Mutational analysis of a minibinder against a HigA2-like protein

The target was a HigA2-like helix-turn-helix domain-containing protein from Crocosphaera watsonii.

Target sequence: MTEEPLELVHGSGNVYKDMGDGEADVRQAKALLAAEIIKVLDQEDLSTRQAQEKTGVDHSEFVRIRGANLRRFTIDRLILILGRLNHNVEISVTTHPKQRDFSSTP

Starting binder sequence: MILYTAHDLDSGEYFVAETRKELEKRVRKITGFEPEYYYPVNLDDLTEEQQEYLRKIYEKTKKAYKKAINQ

The predicted pose of the binder on its target:
């Protein structure tokens, strides 16, 4: 009958964009790739040192990835790491003009 | 410290939890589906205002989860 108002937060799909980060698209892309790396490590039950053994990537990079410390990574580095974990990355890109004039006001 | 965020493409809603396992559990119970487009966010990279945005989502996710388990 009567449904409660929305209790959850709605947004653009990019939390960094919604919080006003000037590098939001890049930060989200890195975070999504990091999440995929973490999933592979978990699925294969790999420690960071075992991941180093498999990939030749220093285990400290995997520690940073698990901690979401992604400032020192590029998107291409994260894609390379997934490739060394025997995972292909398929990227789809969609763009649209920014609509700042009538959508940026809270 | 990190929080995991997810976005439900169908509803446009965000979810936040402390771990990937907790996020998956809460999203499954609230929506009936596995989480999509989820990733970790390191709070150390955020201003206090930005951290509060994520904490707001976290609290609303917790409320929605509690409601879902009581149905």
């Amino acid at each position: 009958m009567t449904e409660e108002p929305l209790e959850l937060v709605h947004g653009s799909g990019n939390v960094y964009k919604d919080m006003g980060d000037g590098e939001a698209d890049v930060r989200q892309a890195k975070a999504l790739l990091a999440a995929e790396i973490i999933k592979v490590l978990d699925q294969e039950d790999l420690s960071t040192r075992q991941a180093q053994e498999k990939t030749g990537v220093d285990h400290s990079e995997f520690v940073r990835i698990r901690g979401a410390n992604l400032r020192r990574f590029t998107i291409d580095r994260l894609i390379l790491i997934l490739g060394r974990l025997n995972h292909n990355v398929e990227i789809s890109v969609t763009t649209h003009p920014k609509q700042r004039d009538f959508s940026s006001t809270p | 410290m990190i929080l995991y965020t997810a976005h439900d493409l169908d509803s446009g809603e965000y979810f936040v939890a402390e771990t990937r396992k907790e996020l998956e559990k809460r999203v499954r119970k609230i929506t009936g589906f596995e989480p999509e487009y989820y990733y970790p966010v390191n709070l150390d990279d955020l201003t206090e205002e930005q951290q509060e945005y994520l904490r707001k989502i976290y609290e609303k996710t917790k409320k929605a989860y509690k409601k879902a388990i009581n149905q």

All structures and binding effects were predicted by computation, and none was measured experimentally.

The first step combined Tyr14Met in the binder's second strand with Ile57Val in its second helix. Tyr14 lay along the target's Gly11 loop and hydrogen-bonded to that backbone and to Asp18, while Ile57 touched target Val9. Predicted binding was unchanged, and neither mutation was kept. Met14 retained the backbone pairing with target Val9 but lost the side-chain hydrogen bonds, and Val57 still reached Val9. The tyrosine's polar network appeared dispensable, although the two mutations could have offset each other.

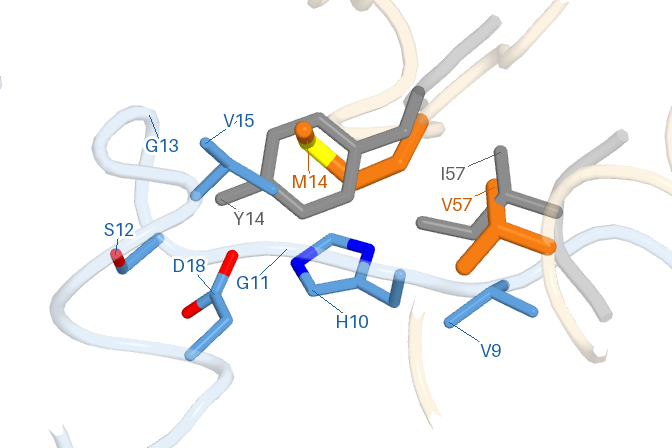
Tyr14Met and Ile57Val near target Val9, Gly11 and Asp18, with old side chains gray, new ones orange and target residues blue. Each close-up shows one of several predicted models, with close polar atoms joined by dashes; a bond that most other predictions lack is treated as absent in the text.

Val41Gln changed a third-strand residue that rested against target Tyr16. Predicted affinity decreased, so valine stayed. Gln41 only grazed the target, and the bonds from binder Tyr39 to target Gln28 and from binder Asp45 to target Arg27 disappeared. A long polar side chain probably fitted this site less well than a compact hydrophobic one.

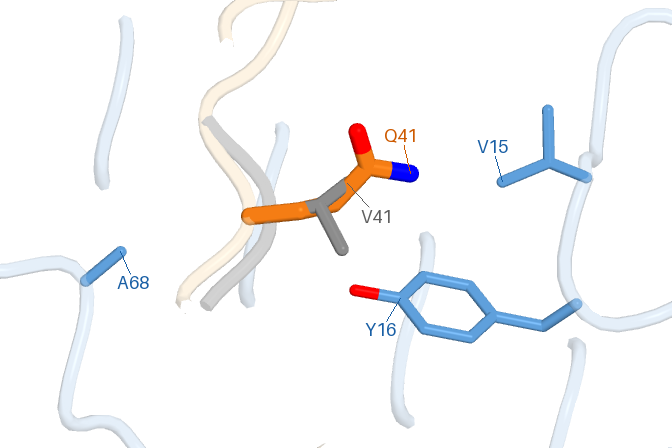
Val41Gln with target Val15, Tyr16 and Ala68.

Arg20Glu reversed the charge of a first-helix residue that formed a salt bridge with target Asp42. The predicted effect was neutral, and the mutation was dropped. Glu20 placed a negative charge near Asp42 at no evident cost, suggesting that the salt bridge contributed little.

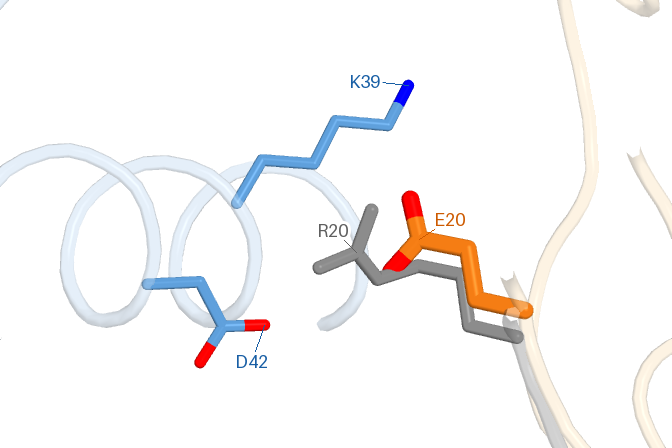
Arg20Glu with target Lys39 and Asp42.

Tyr39Phe removed a hydroxyl from the third strand, where the tyrosine contacted target Val15, Gln28, Ala31 and Leu32 and hydrogen-bonded to Gln28. The modelled interaction became weaker, and tyrosine was retained. Phe39 preserved the ring contacts and also reached target Tyr16, leaving the lost hydrogen bond as the likely cause.

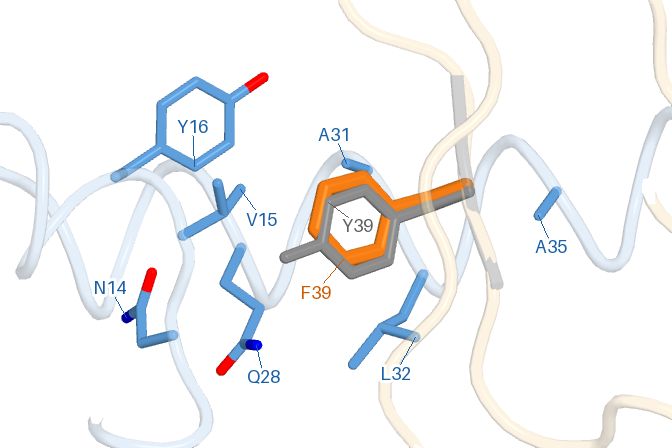
Tyr39Phe with target Val15, Tyr16, Gln28, Ala31 and Leu32.

In the second helix, Tyr53Glu replaced a ring that covered target Val9, Asp18 and Met19 and hydrogen-bonded to Asp18. The variant ranked worse and was discarded. Glu53 merely brushed Met19, and binder Leu46 and Lys56 lost their target contacts. Glutamate presumably left the hydrophobic patch exposed and may have been repelled by Asp18.

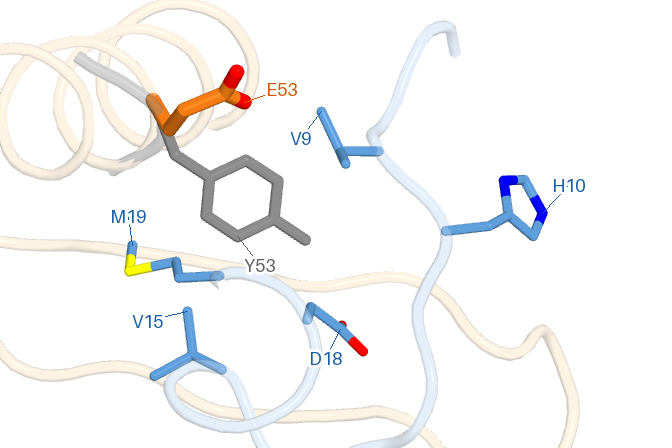
Tyr53Glu with target Val9, Asp18 and Met19.

Leu54Val shortened the neighboring binder residue, which also leaned on target Met19. Predicted binding was reduced, so leucine remained. Val54 hardly reached the methionine, and its branched shape is also generally less suited to a helix.

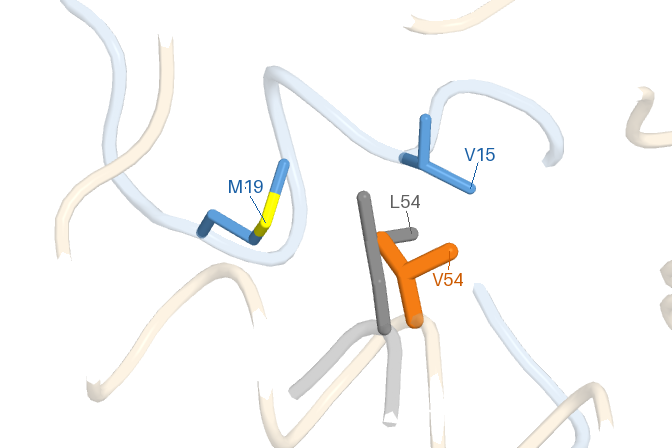
Leu54Val with target Val15 and Met19.

Pro40Leu altered a third-strand residue seated against target Ala35 and Ala68. The predicted effect was negative, and the mutation was not adopted. Leu40 added contact with target Ile38 and a backbone hydrogen bond to target Tyr16, but binder Tyr39 lost its bond to Gln28. The bulkier residue may have shifted the strand at a cost exceeding those gains.

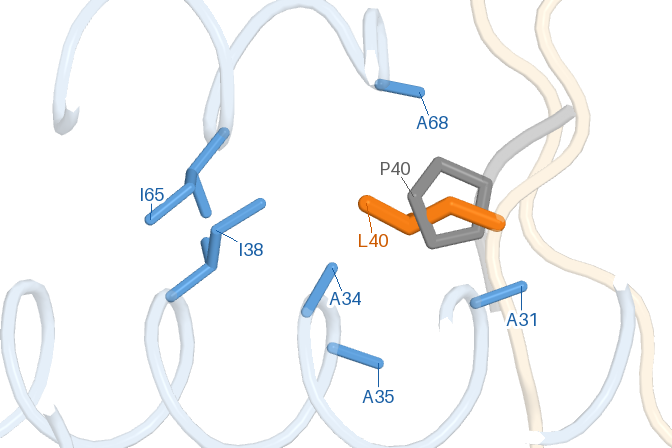
Pro40Leu with target Ala35, Ile38 and Ala68.

Tyr14Asn returned to the binder residue lying along the target's Gly11 loop and bonded to Asp18. Predicted affinity increased, and this variant became the working design. Asn14 gave up the ring's contacts but kept the backbone pairing with target Val9 and a hydrogen bond to Asp18. Binder Thr5, His7 and Glu13 gained contacts with target Val15, Gly11 and His10, respectively. The smaller residue probably let the loop settle closer while still engaging Asp18, which methionine had not done.

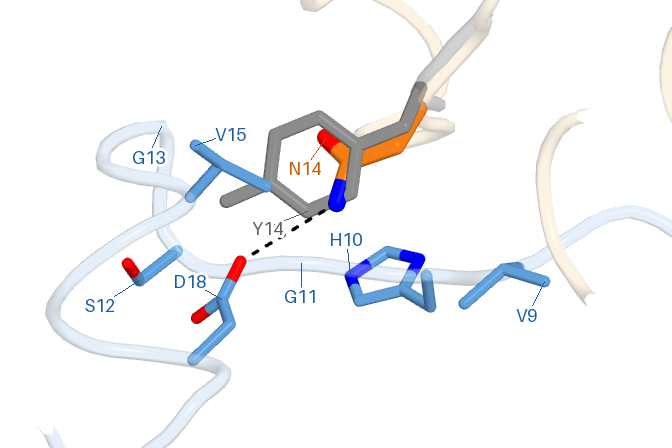
Tyr14Asn with target Val9, His10, Gly11, Val15 and Asp18.

The next step paired Ile57Leu with Lys67Asn, both in the second helix. In the working design, Ile57 touched target Val9, while Lys67 contacted target Leu6 and hydrogen-bonded to the backbone of target Glu4. Predicted affinity decreased sharply, and both were rejected. Leu57 made only marginal contact and Asn67 none that persisted. Binder Tyr53 also lost Val9, and binder Lys60 lost a salt bridge with target Glu7. The helix seemed to have loosened its hold on the target's N-terminal segment, though neither mutation could be blamed individually.

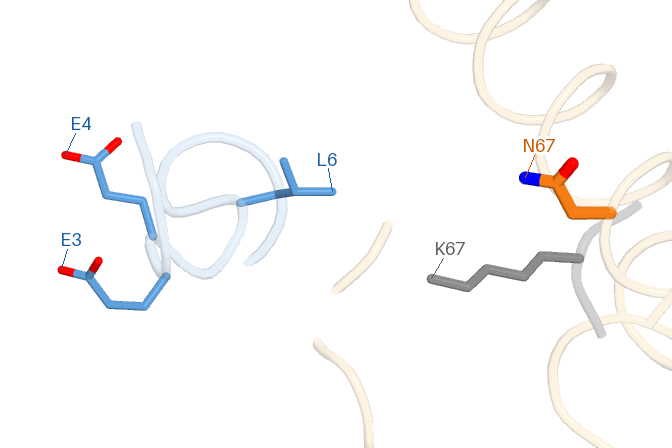
Lys67Asn with target Glu3, Glu4 and Leu6.

Thr5Val, in the first strand, was then combined with Ile57Val. The original residues touched target Val15 and Val9, respectively. Predicted binding improved, and both mutations entered the working design. The valines maintained those contacts, while binder Tyr37 gained contacts with target Gly13 and Leu32, and binder Tyr38 with target Ala35. Replacing a hydroxyl with a methyl group beside Val15 plausibly improved the hydrophobic match, but neither mutation was tested alone.

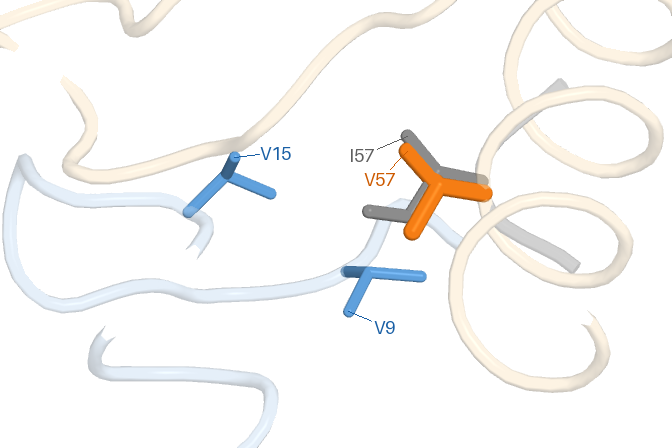
Ile57Val with target Val9 and Val15.

Ile2Leu and His7Ser changed first-strand residues, with Ile2 lying against target Gly67 and His7 against target Gly11 and Gly13. The modelled interaction became much weaker, and neither was carried forward. Leu2 still touched Gly67, whereas Ser7 hydrogen-bonded to the Gly13 backbone but lost Gly11. Binder Tyr38, Tyr39 and Asp45 also lost contacts. The histidine ring may have covered the glycine-rich loop better than serine could, although a contribution from Ile2Leu was not excluded.

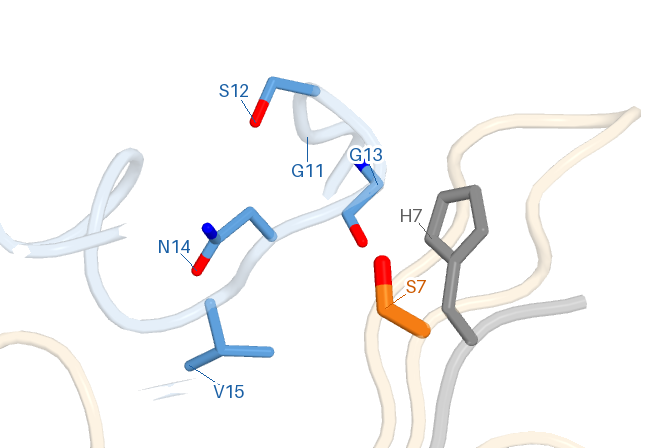
His7Ser with target Gly11, Ser12 and Gly13.

Tyr38Thr and Lys60Arg were introduced together. Tyr38, in a binder loop, touched target Ala35, and Lys60, in the second helix, lay against target Glu7 and Val9 and formed a salt bridge with Glu7. Predicted affinity held steady, and the working design stood. Thr38 scarcely met the target, while Arg60 exchanged the salt bridge for a hydrogen bond to the target Leu6 backbone. Either both mutations mattered little or their effects cancelled.

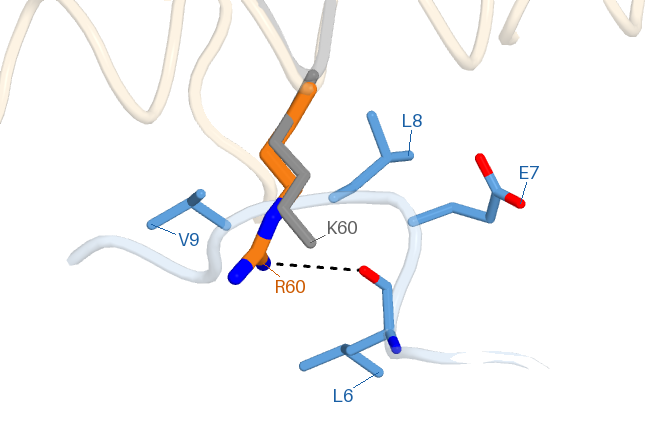
Lys60Arg with target Leu6, Glu7 and Val9.

Glu13Asn shortened a second-strand residue that touched target Leu8 and hydrogen-bonded to the backbone of target His10. Predicted binding was unchanged, and glutamate stayed. Asn13 kept only the Leu8 contact, implying that the hydrogen bond and the charge were of minor importance.

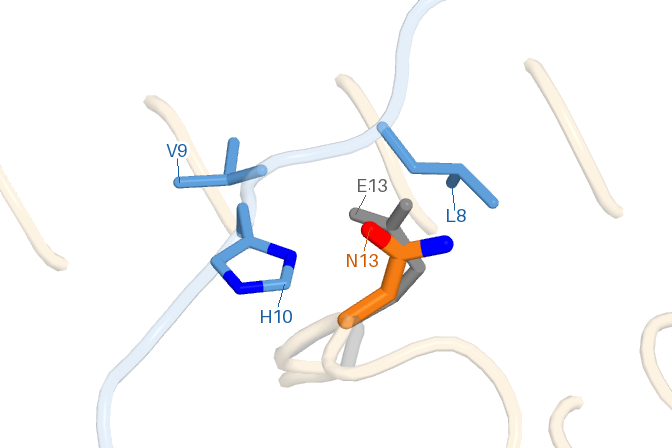
Glu13Asn with target Leu8, Val9 and His10.

Tyr38Thr was next tested alone, removing the ring beside target Ala35. The variant ranked about level with the working design and was set aside. Thr38 again made only glancing contact with target Leu32 and Ala35, so the ring appeared nonessential.

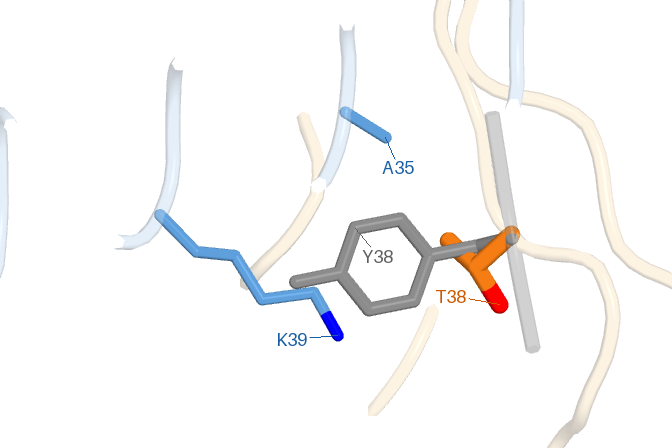
Tyr38Thr with target Ala35 and Lys39.

Glu22Asp, at a first-helix position without lasting target contact, was combined with Lys60Arg at the residue paired with target Glu7. The modelled interaction was no stronger or weaker, and neither was kept. Asp22 remained outside the interface, and Arg60 again bonded to the target Leu6 backbone. Binder Asp45 lost a salt bridge with target Arg71 without apparent penalty.

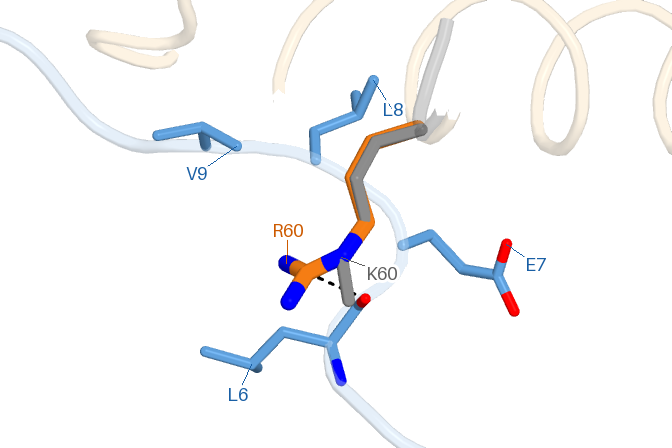
Lys60Arg with target Leu6, Glu7, Leu8 and Val9.

Lys60Arg was also tested alone, replacing the lysine next to target Glu7 and Val9. The predicted effect was neutral, and lysine was retained. Arg60 kept contact with both, and its backbone-directed bond and contact with target Leu6 probably compensated for the salt bridge.

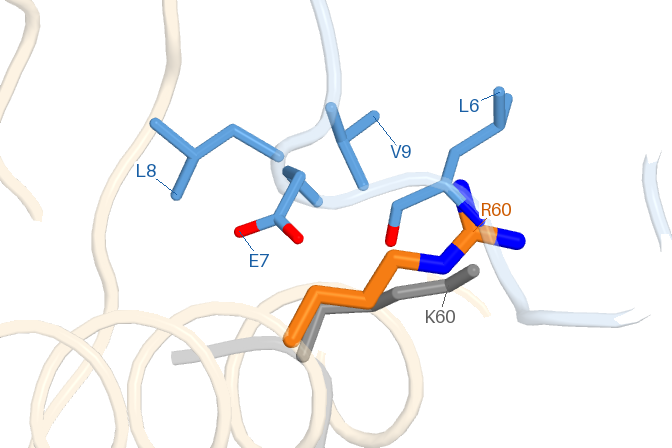
Lys60Arg beside the target segment from Leu6 to Val9.

The best design overall carried Thr5Val, Tyr14Asn and Ile57Val. It ranked better than the starting binder, and its interface was predicted with confidence.

Final binder sequence: MILYVAHDLDSGENFVAETRKELEKRVRKITGFEPEYYYPVNLDDLTEEQQEYLRKVYEKTKKAYKKAINQ

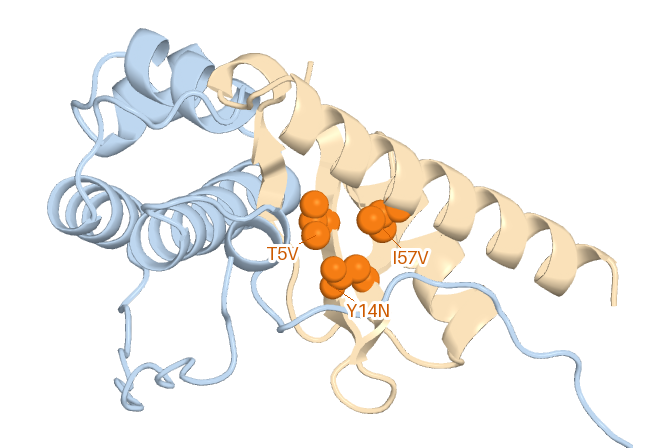
The final complex, with the target pale blue, the binder pale orange and side chains that differ from the start as orange spheres.

The predictions favored a binder that paired its second strand with target Val9 and Gly11 and offered a small polar side chain, Asn14, to target Asp18. In the third strand they favored Tyr39, with its hydroxyl directed at target Gln28, and compact Pro40 and Val41 against target Ala35, Ala68 and Tyr16. The target's Val9 and Met19 patch called for aromatic Tyr53 and the hydrophobic reach of Leu54. Valines at binder positions 5 and 57 were favored as a pair, and Ile2, His7 and Lys67 were best retained, although that evidence also came from paired mutations.

Binder positions 13, 20, 22, 38 and 60 tolerated the substitutions tried, including some that removed salt bridges. The predictions argued against acidic or shortened side chains over target Met19, bulk at binder position 40, a long polar residue at position 41, and any change that cost Tyr39 its hydrogen bond to target Gln28.